# Side-chain swaps in a nanobody against a DUF952 protein

The nanobody covered a surface of a DUF952 domain-containing protein from Alphaproteobacteria where an aspartate-rich helical segment meets strands and loops bearing glycines and aromatic side chains. Nothing was assayed: all structures and effects on binding were predicted.

Target sequence: MMQGPVIHKILPQDVHDQMSNRGEFVGWRDDLDDGFIHCSTTPQLAGTLAKHFEGFDRLVLLSFDAAILPGVTWETSRNNMQFPHIYGPLDLTKAFSTQLLIRGDDGQFAMPEDLA

Starting nanobody: EVQLVESGGGLVEAGGSLRLSCVASGLTGSRYSMAWFRQVPGQEREFVSHISYSGRYKYYADSVKGRFTISRDNAKNAMYLQMNELKPDDTAVYYCAAVLFLRSPPEQENAYAFWGQGTQVTVSS

In silico complex, binder last:
């Protein structure tokens, strides 16, 4: 039973596979430059994919209950919207869903219908 | 060895300005966030300002918003604090701090792993 809002982390498949072997995820790319792990809510996913993942065809979508994660902070970012930021490492094994996103023939990622 | 060296402190009259600098060595090739804290003798260190490695995220204590501006120049491994409209209450030792990965919110002293020796700022009335 979900206790809080659902948040997501999107990773290239090779990054996900590499970090899953280490047990804790401390960030990649902009997370490292900004000092926290960037996450998105479900409505924010399309914007995140368009802005940050143009050159990728295969991605991993990890979904988490924000209430059970340490260090989730909601901060204003682009478009004056609140985005979930994680201060601290993220335990990828706490994802309640791990899904492969594949860019379709129309150039868009199909969003899974069962996202909360 | 990581070293953080502050400079730019001094004595200034109320209403005046100072610019503090902090140069980091030993962190070349790493991404690191930096912050300014200050301490009055007998008190805990107080958060002043934070800047991410990219410079995209800047945070200020409420007491200094609008008067202090944090910036950095990664080519010089340097961080700066422009302090305007100084008040006697700004008198303190100012410390530079840095961290490779934030494991706590940036306003918390325990978020930072490396610290400088401090530079004195004295604001006379």
């Amino acid at each position: 039973m979900m206790q809080g809002p659902v948040i997501h982390k999107i990773l290239p498949q090779d990054v996900h596979d590499q970090m899953s072997n280490r047990g804790e995820f401390v960030g990649w790319r902009d997370d490292l430059d900004d000092g926290f792990i960037h996450c998105s809510t479900t409505p924010q996913l399309a914007g995140t994919l368009a802005k940050h993942f143009e050159g990728f065809d295969r991605l991993v979508l990890l979904s988490f209950d924000a209430a059970i994660l340490p260090g989730v902070t909601w901060e204003t970012s682009r478009n004056n919207m609140q985005f979930p930021h994680i201060y601290g490492p993220l335990d990828l094994t706490k994802a309640f869903s791990t899904q492969l996103l594949i860019r379709g023939d129309d150039g868009q990622f199909a969003m899974p219908e069962d996202l909360a | 060895e990581v070293q953080l060296v502050e400079s730019g402190g001094g004595l200034v009259e109320a209403g005046g300005s100072l610019r503090l600098s902090c140069v980091a060595s030993g962190l070349t090739g790493s991404r690191y966030s930096m912050a300014w804290f200050r301490q009055v003798p007998g008190q805990e260190r107080e958060f002043v300002s934070h800047i991410s490695y990219s410079g995209r995220y800047k945070y200020y204590a409420d007491s200094v918003k609008g008067r202090f501006t944090i910036s950095r120049d990664n080519a010089k491994n340097a961080m700066y604090l422009q302090m305007n409209e100084l008040k006697p209450d700004d008198t303190a030792v100012y410390y530079c701090a840095a961290v490779l990965f934030l494991r706590s919110p940036p306003e918390q002293e325990n978020a930072y792993a490396f610290w400088g020796q401090g530079t004195q700022v004295t604001v006379s009335s």

Numbering is sequential along each chain, not by an antibody scheme, and residues belong to the binder unless marked as the target's. Initially, Arg31 in CDR1 and much of CDR2 faced the target's Asp30, Asp33 and Asp34, while CDR3 lay against target Val26 and the target loop from Tyr87 to Pro89. Each mutant was compared with its parent, the best design at that point.

## Y59L/F101I/R103F

For Y59L/F101I/R103F, binding was expected to be weaker than the parent's. Tyr59 in CDR2 had hydrogen-bonded to target Glu75 and Tyr87; in CDR3, Phe101 had rested on target Val26, Gly88 and Pro89, and Arg103 had paired with target Glu24. The swaps removed the hydroxyl, ring and charge involved, but the mutant could not be placed reliably.

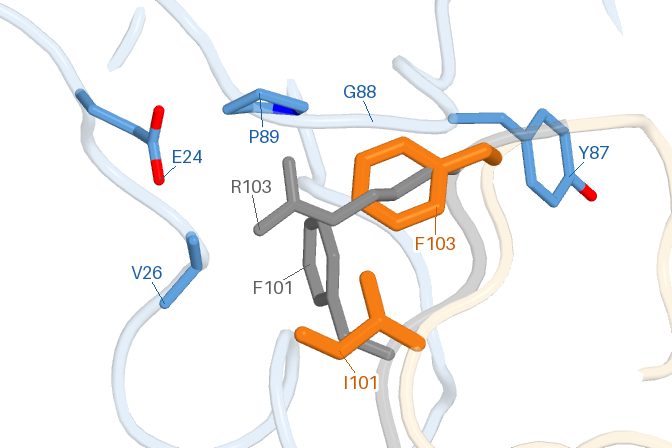
R103F and F101I near target Glu24, Val26 and Pro89, with old side chains gray, new ones orange and target residues blue. Dashes in these pictures mark polar contacts in a single prediction; the text counts only contacts that most of the models share.

## Q108Y

Relative to the parent, Q108Y was predicted to disfavor complex formation. Gln108 in CDR3 had no lasting target contact and the mutant's placement was uncertain, so contacts offered no explanation.

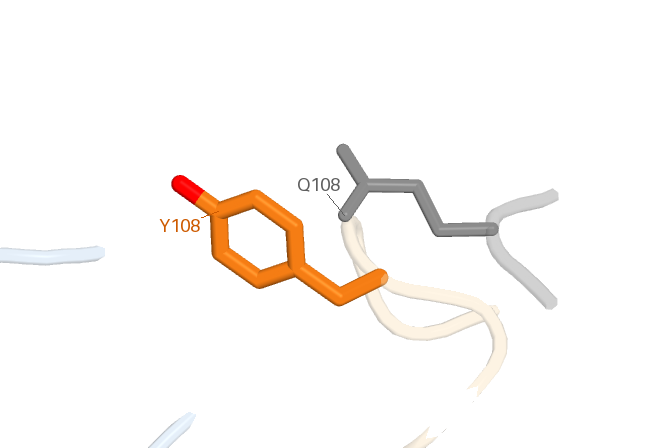
Q108Y laid onto the parent's pose, with no target residue close enough to draw.

## S52T/S54T

Introduced into the parent, S52T/S54T impaired modelled binding. Both CDR2 serines had met target Asp34, Ser54 through a hydrogen bond, and the Ser54 backbone had bonded to that of target Asp33. No dependable pose emerged; added methyl groups may have disturbed this close fit.

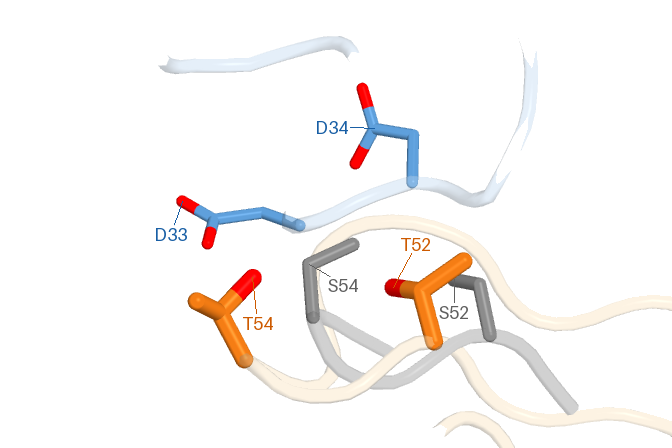
S52T and S54T beside target Asp33 and Asp34.

## Y59S/P106D

Swapping in Y59S/P106D gave a weaker predicted binder. Tyr59 and CDR3's Pro106 had both engaged target Tyr87. The new geometry was unresolved, but serine was probably too short for tyrosine's hydrogen bonds, and aspartate may have been repelled by the acidic surface.

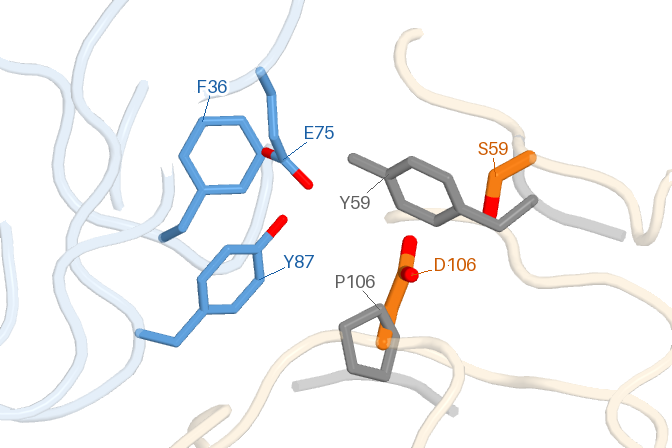
Y59S and P106D with target Phe36, Glu75 and Tyr87.

## Y53R

The computed affinity of Y53R was lower than the parent's. Tyr53 in CDR2 had bonded backbone to backbone with target Asp33. Arginine might seem suited to the nearby acids, yet it yielded no convincing pose, suggesting that opposite charge alone was insufficient.

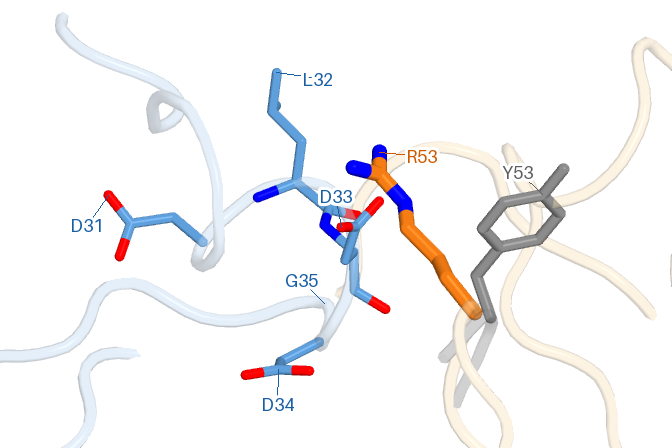
Y53R laid onto the parent's pose, beside target Asp31 through Gly35.

## L102M

For L102M, binding was expected to be far stronger than the parent's, and the swap was kept. In CDR3, Met102 retained leucine's packing against target Tyr87 and its backbone hydrogen bond with target Gly88, but lost contact with target Gly35. These contacts did not explain the gain; perhaps the flexible, unbranched side chain fitted with less strain.

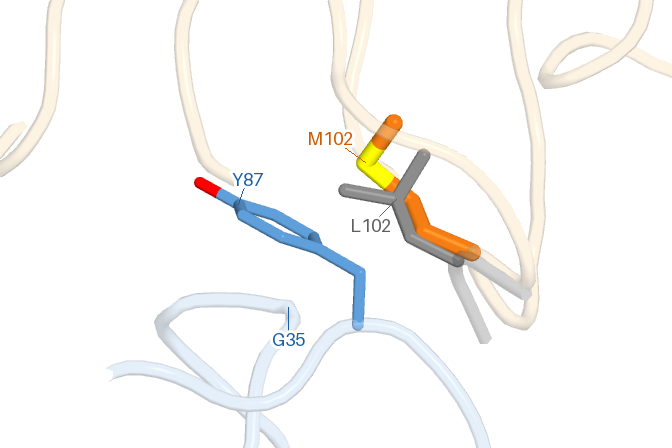
L102M beside target Gly35 and Tyr87.

## R56K/Y57F/S104Q

R56K/Y57F/S104Q seemed to leave predicted complex formation about unchanged, and the parent was retained. In CDR2, Lys56 kept the salt bridge to target Asp34 but not to Asp30, while Phe57 still lay against target Asp34, Phe36 and His38 but not His85. Gln104 in CDR3, like serine, only grazed target Tyr87. Preserving the charge and the ring apparently sufficed.

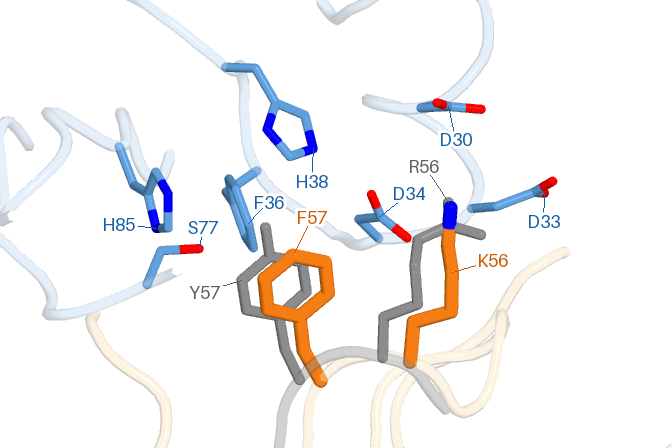
R56K and Y57F with target Asp30, Asp34, Phe36, His38 and His85.

## S52R/R103Y/P106L

In the parent, S52R/R103Y/P106L severely impaired modelled binding. Ser52 had sat against target Asp34 and Pro106 against target Tyr87, whereas Arg103 now only skimmed the surface. Arginine may have been too large for position 52, but without a reliable pose or separate swaps the cause stayed open.

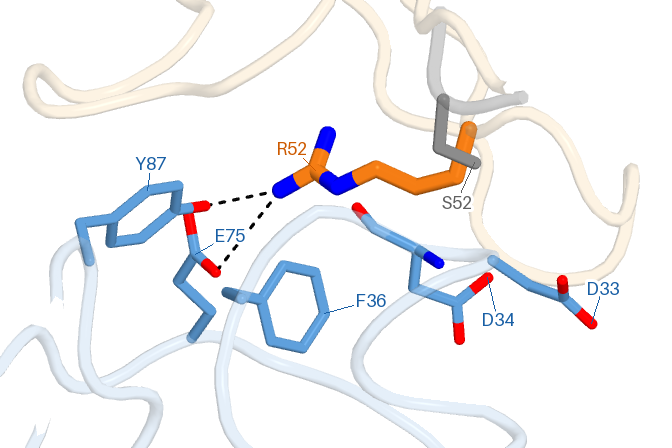
S52R with target Asp33, Asp34, Phe36, Glu75 and Tyr87.

## F101W/S104A

Swapping in F101W/S104A left a weaker predicted binder. Trp101 held on to target Val26 but lost phenylalanine's packing against target Gly88 and Pro89, while Ala104 still just brushed target Tyr87. The larger indole plausibly fitted the loop less well.

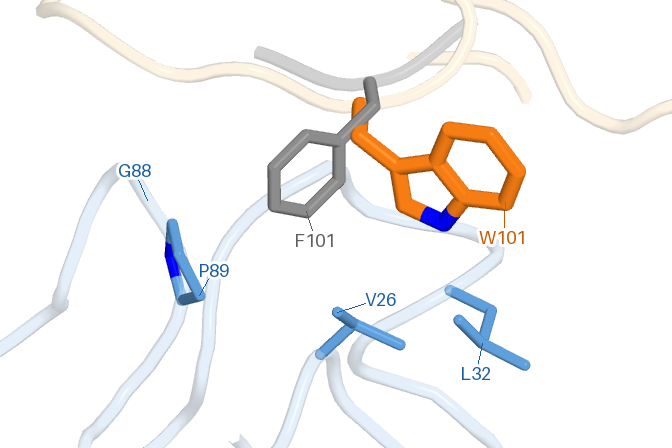
F101W near target Val26, Leu32, Gly88 and Pro89.

## Y53W/F101Y

The computed affinity of Y53W/F101Y was higher, and this mutant became the parent. Trp53 preserved the packing and backbone hydrogen bond with target Asp33. Tyr101 kept phenylalanine's contacts and added hydrogen bonds to the backbone of target Val26 and Gly88. Those bonds may have helped, although neither swap was tried alone.

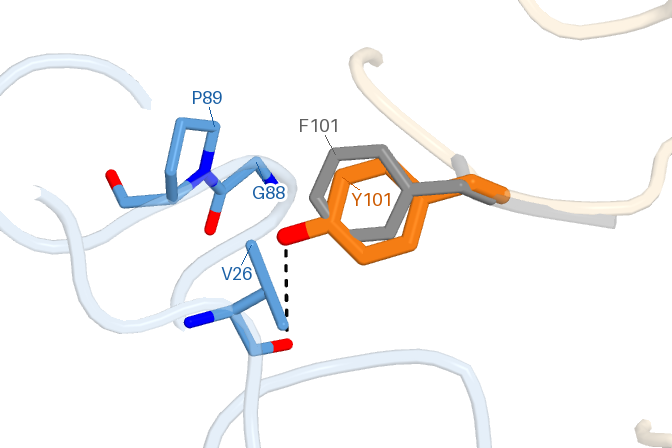
F101Y with target Val26, Gly88 and Pro89.

## M102L

For M102L, binding was expected to be far weaker than the parent's. Leu102 still touched target Tyr87 but lost the backbone bond to target Gly88, and Tyr57 lost contact with target His85. Leucine had made that bond in the starting design, so side-chain shape seemed a more consistent reason for the preference for methionine.

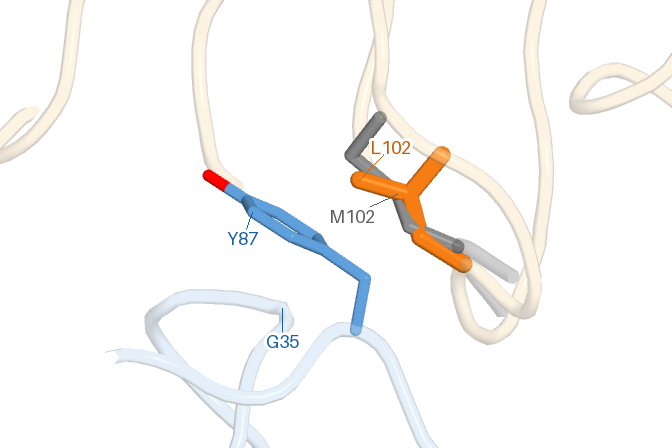
M102L beside target Gly35 and Tyr87.

## A113D

Relative to the parent, A113D was predicted to favor complex formation, and it was carried forward. Neither alanine nor aspartate at this CDR3 position contacted the target steadily, leaving the gain unexplained.

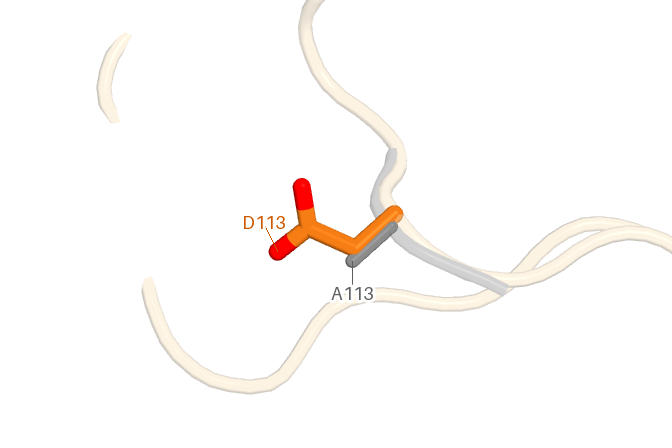
A113D, with no target residue near enough to show.

## S52V/E107Y/A111I

Introduced into the parent, S52V/E107Y/A111I boosted modelled binding, and all three swaps were kept. Val52 sat against target Asp34 as serine had. In CDR3, replacing Glu107 removed a negative charge near target Glu75, possibly easing repulsion, although neither Tyr107 nor Ile111 made lasting contact.

Elsewhere, Tyr59 regained a hydrogen bond to target Tyr87, Met102 reached target Gly35, and Pro105 met target Thr73. Meanwhile, Tyr101 lost its hydrogen bonds to the target backbone, and Pro106 left target Tyr87. No single swap could be credited.

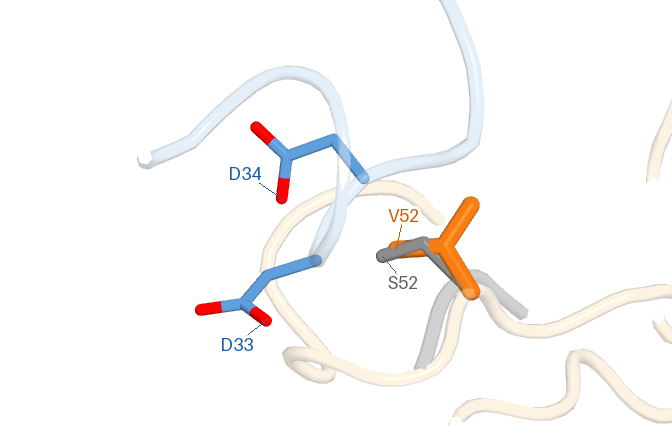
S52V beside target Asp33 and Asp34.

## Y57H/M102Y

Swapping in Y57H/M102Y produced a far weaker predicted binder. Tyr57 had covered target Asp34, Phe36, His38 and His85, and Met102 had nestled against target Gly35 and Tyr87. No trustworthy pose was found; histidine may have covered too little, or a rigid ring may have crowded position 102.

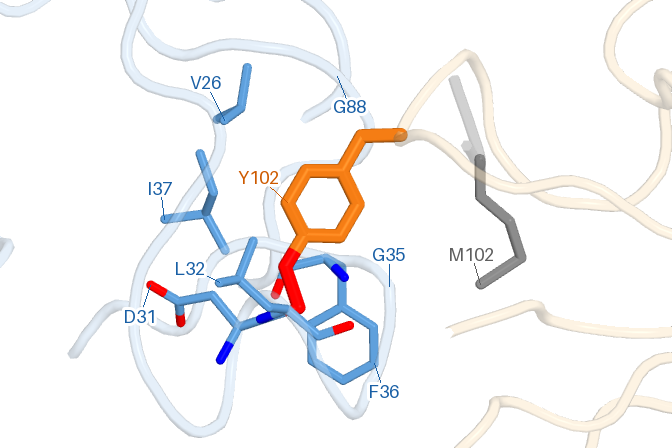
M102Y with target Val26, Leu32, Gly35 and Gly88.

## V52H/Y57K/Y59S

The computed affinity of V52H/Y57K/Y59S was far lower than the parent's. The swaps enlarged the residue facing target Asp34, removed the ring against target Phe36 and His38, and shortened the side chain that had bonded to target Glu75 and Tyr87. Much of CDR2's fit was probably lost, though the mutant's orientation remained uncertain.

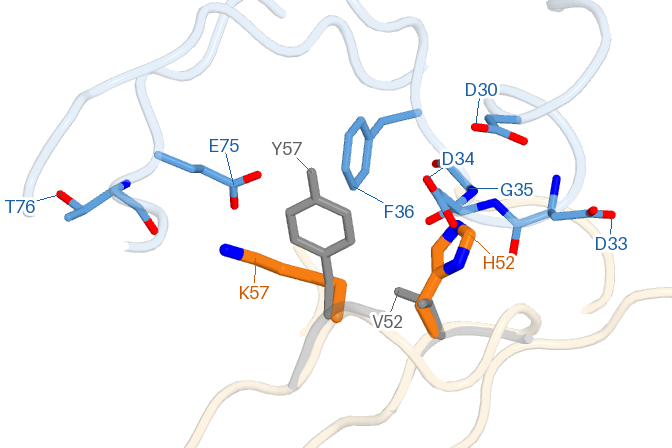
V52H and Y57K laid onto the parent's pose, near target Asp34, Phe36 and Glu75.

## M102L/S104W

For M102L/S104W, binding was expected to be far weaker than the parent's. Trp104 lay against target Thr73, Glu75 and Tyr87, a patch that serine had hardly reached. However, Leu102 lost methionine's contact with target Gly35 and backbone bond to target Gly88, and Pro105 lost its packing against target Thr73 and Tyr87. Given the earlier M102L result, leucine could account for the drop, and tryptophan's new contacts did not rescue it.

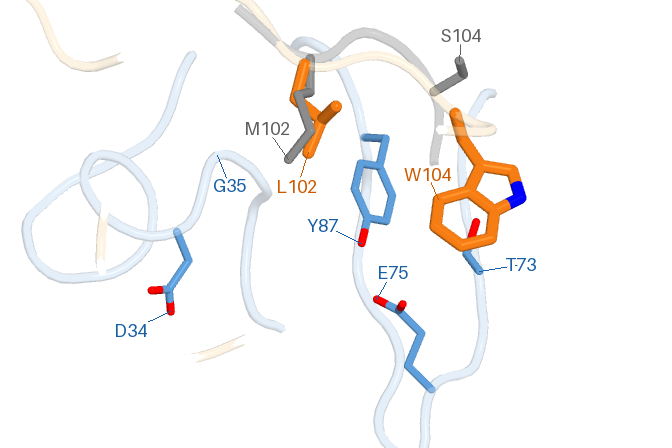
M102L and S104W with target Gly35, Thr73, Glu75 and Tyr87.

## S52V/Y53W/F101Y/L102M/E107Y/A111I/A113D

The best design combined these retained swaps. Its interface was modelled with confidence, and its predicted binding was far stronger than that of the starting nanobody.

Final nanobody: EVQLVESGGGLVEAGGSLRLSCVASGLTGSRYSMAWFRQVPGQEREFVSHIVWSGRYKYYADSVKGRFTISRDNAKNAMYLQMNELKPDDTAVYYCAAVLYMRSPPYQENIYDFWGQGTQVTVSS

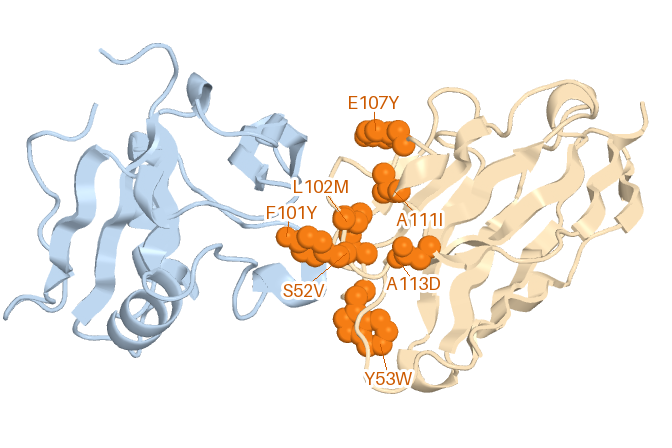
The final complex, with the target pale blue, the binder pale orange and side chains that differ from the start as orange spheres.

Against the target's acidic helix, the predictions favored a binder with positive charges at Arg31 and Arg56, compact side chains at Val52 and Ser54, and an aromatic residue at 53. Beside these, a ring at 57 covered target Phe36 and His38, and Tyr59 supplied hydrogen bonds to target Glu75 and Tyr87. In CDR3, the clearest preference was for methionine at 102, accompanied by a tyrosine-sized ring at 101 and by Pro105 against target Thr73 and Tyr87. Aspartate was favored at 113 despite lacking steady contact.

The predictions argued against leucine at 102, arginine at 53 and tyrosine at 108. More tentatively, because the evidence came from combined swaps, they also disfavored bulky residues at 52, loss of Tyr59, tryptophan at 101 and a negative charge near target Glu75.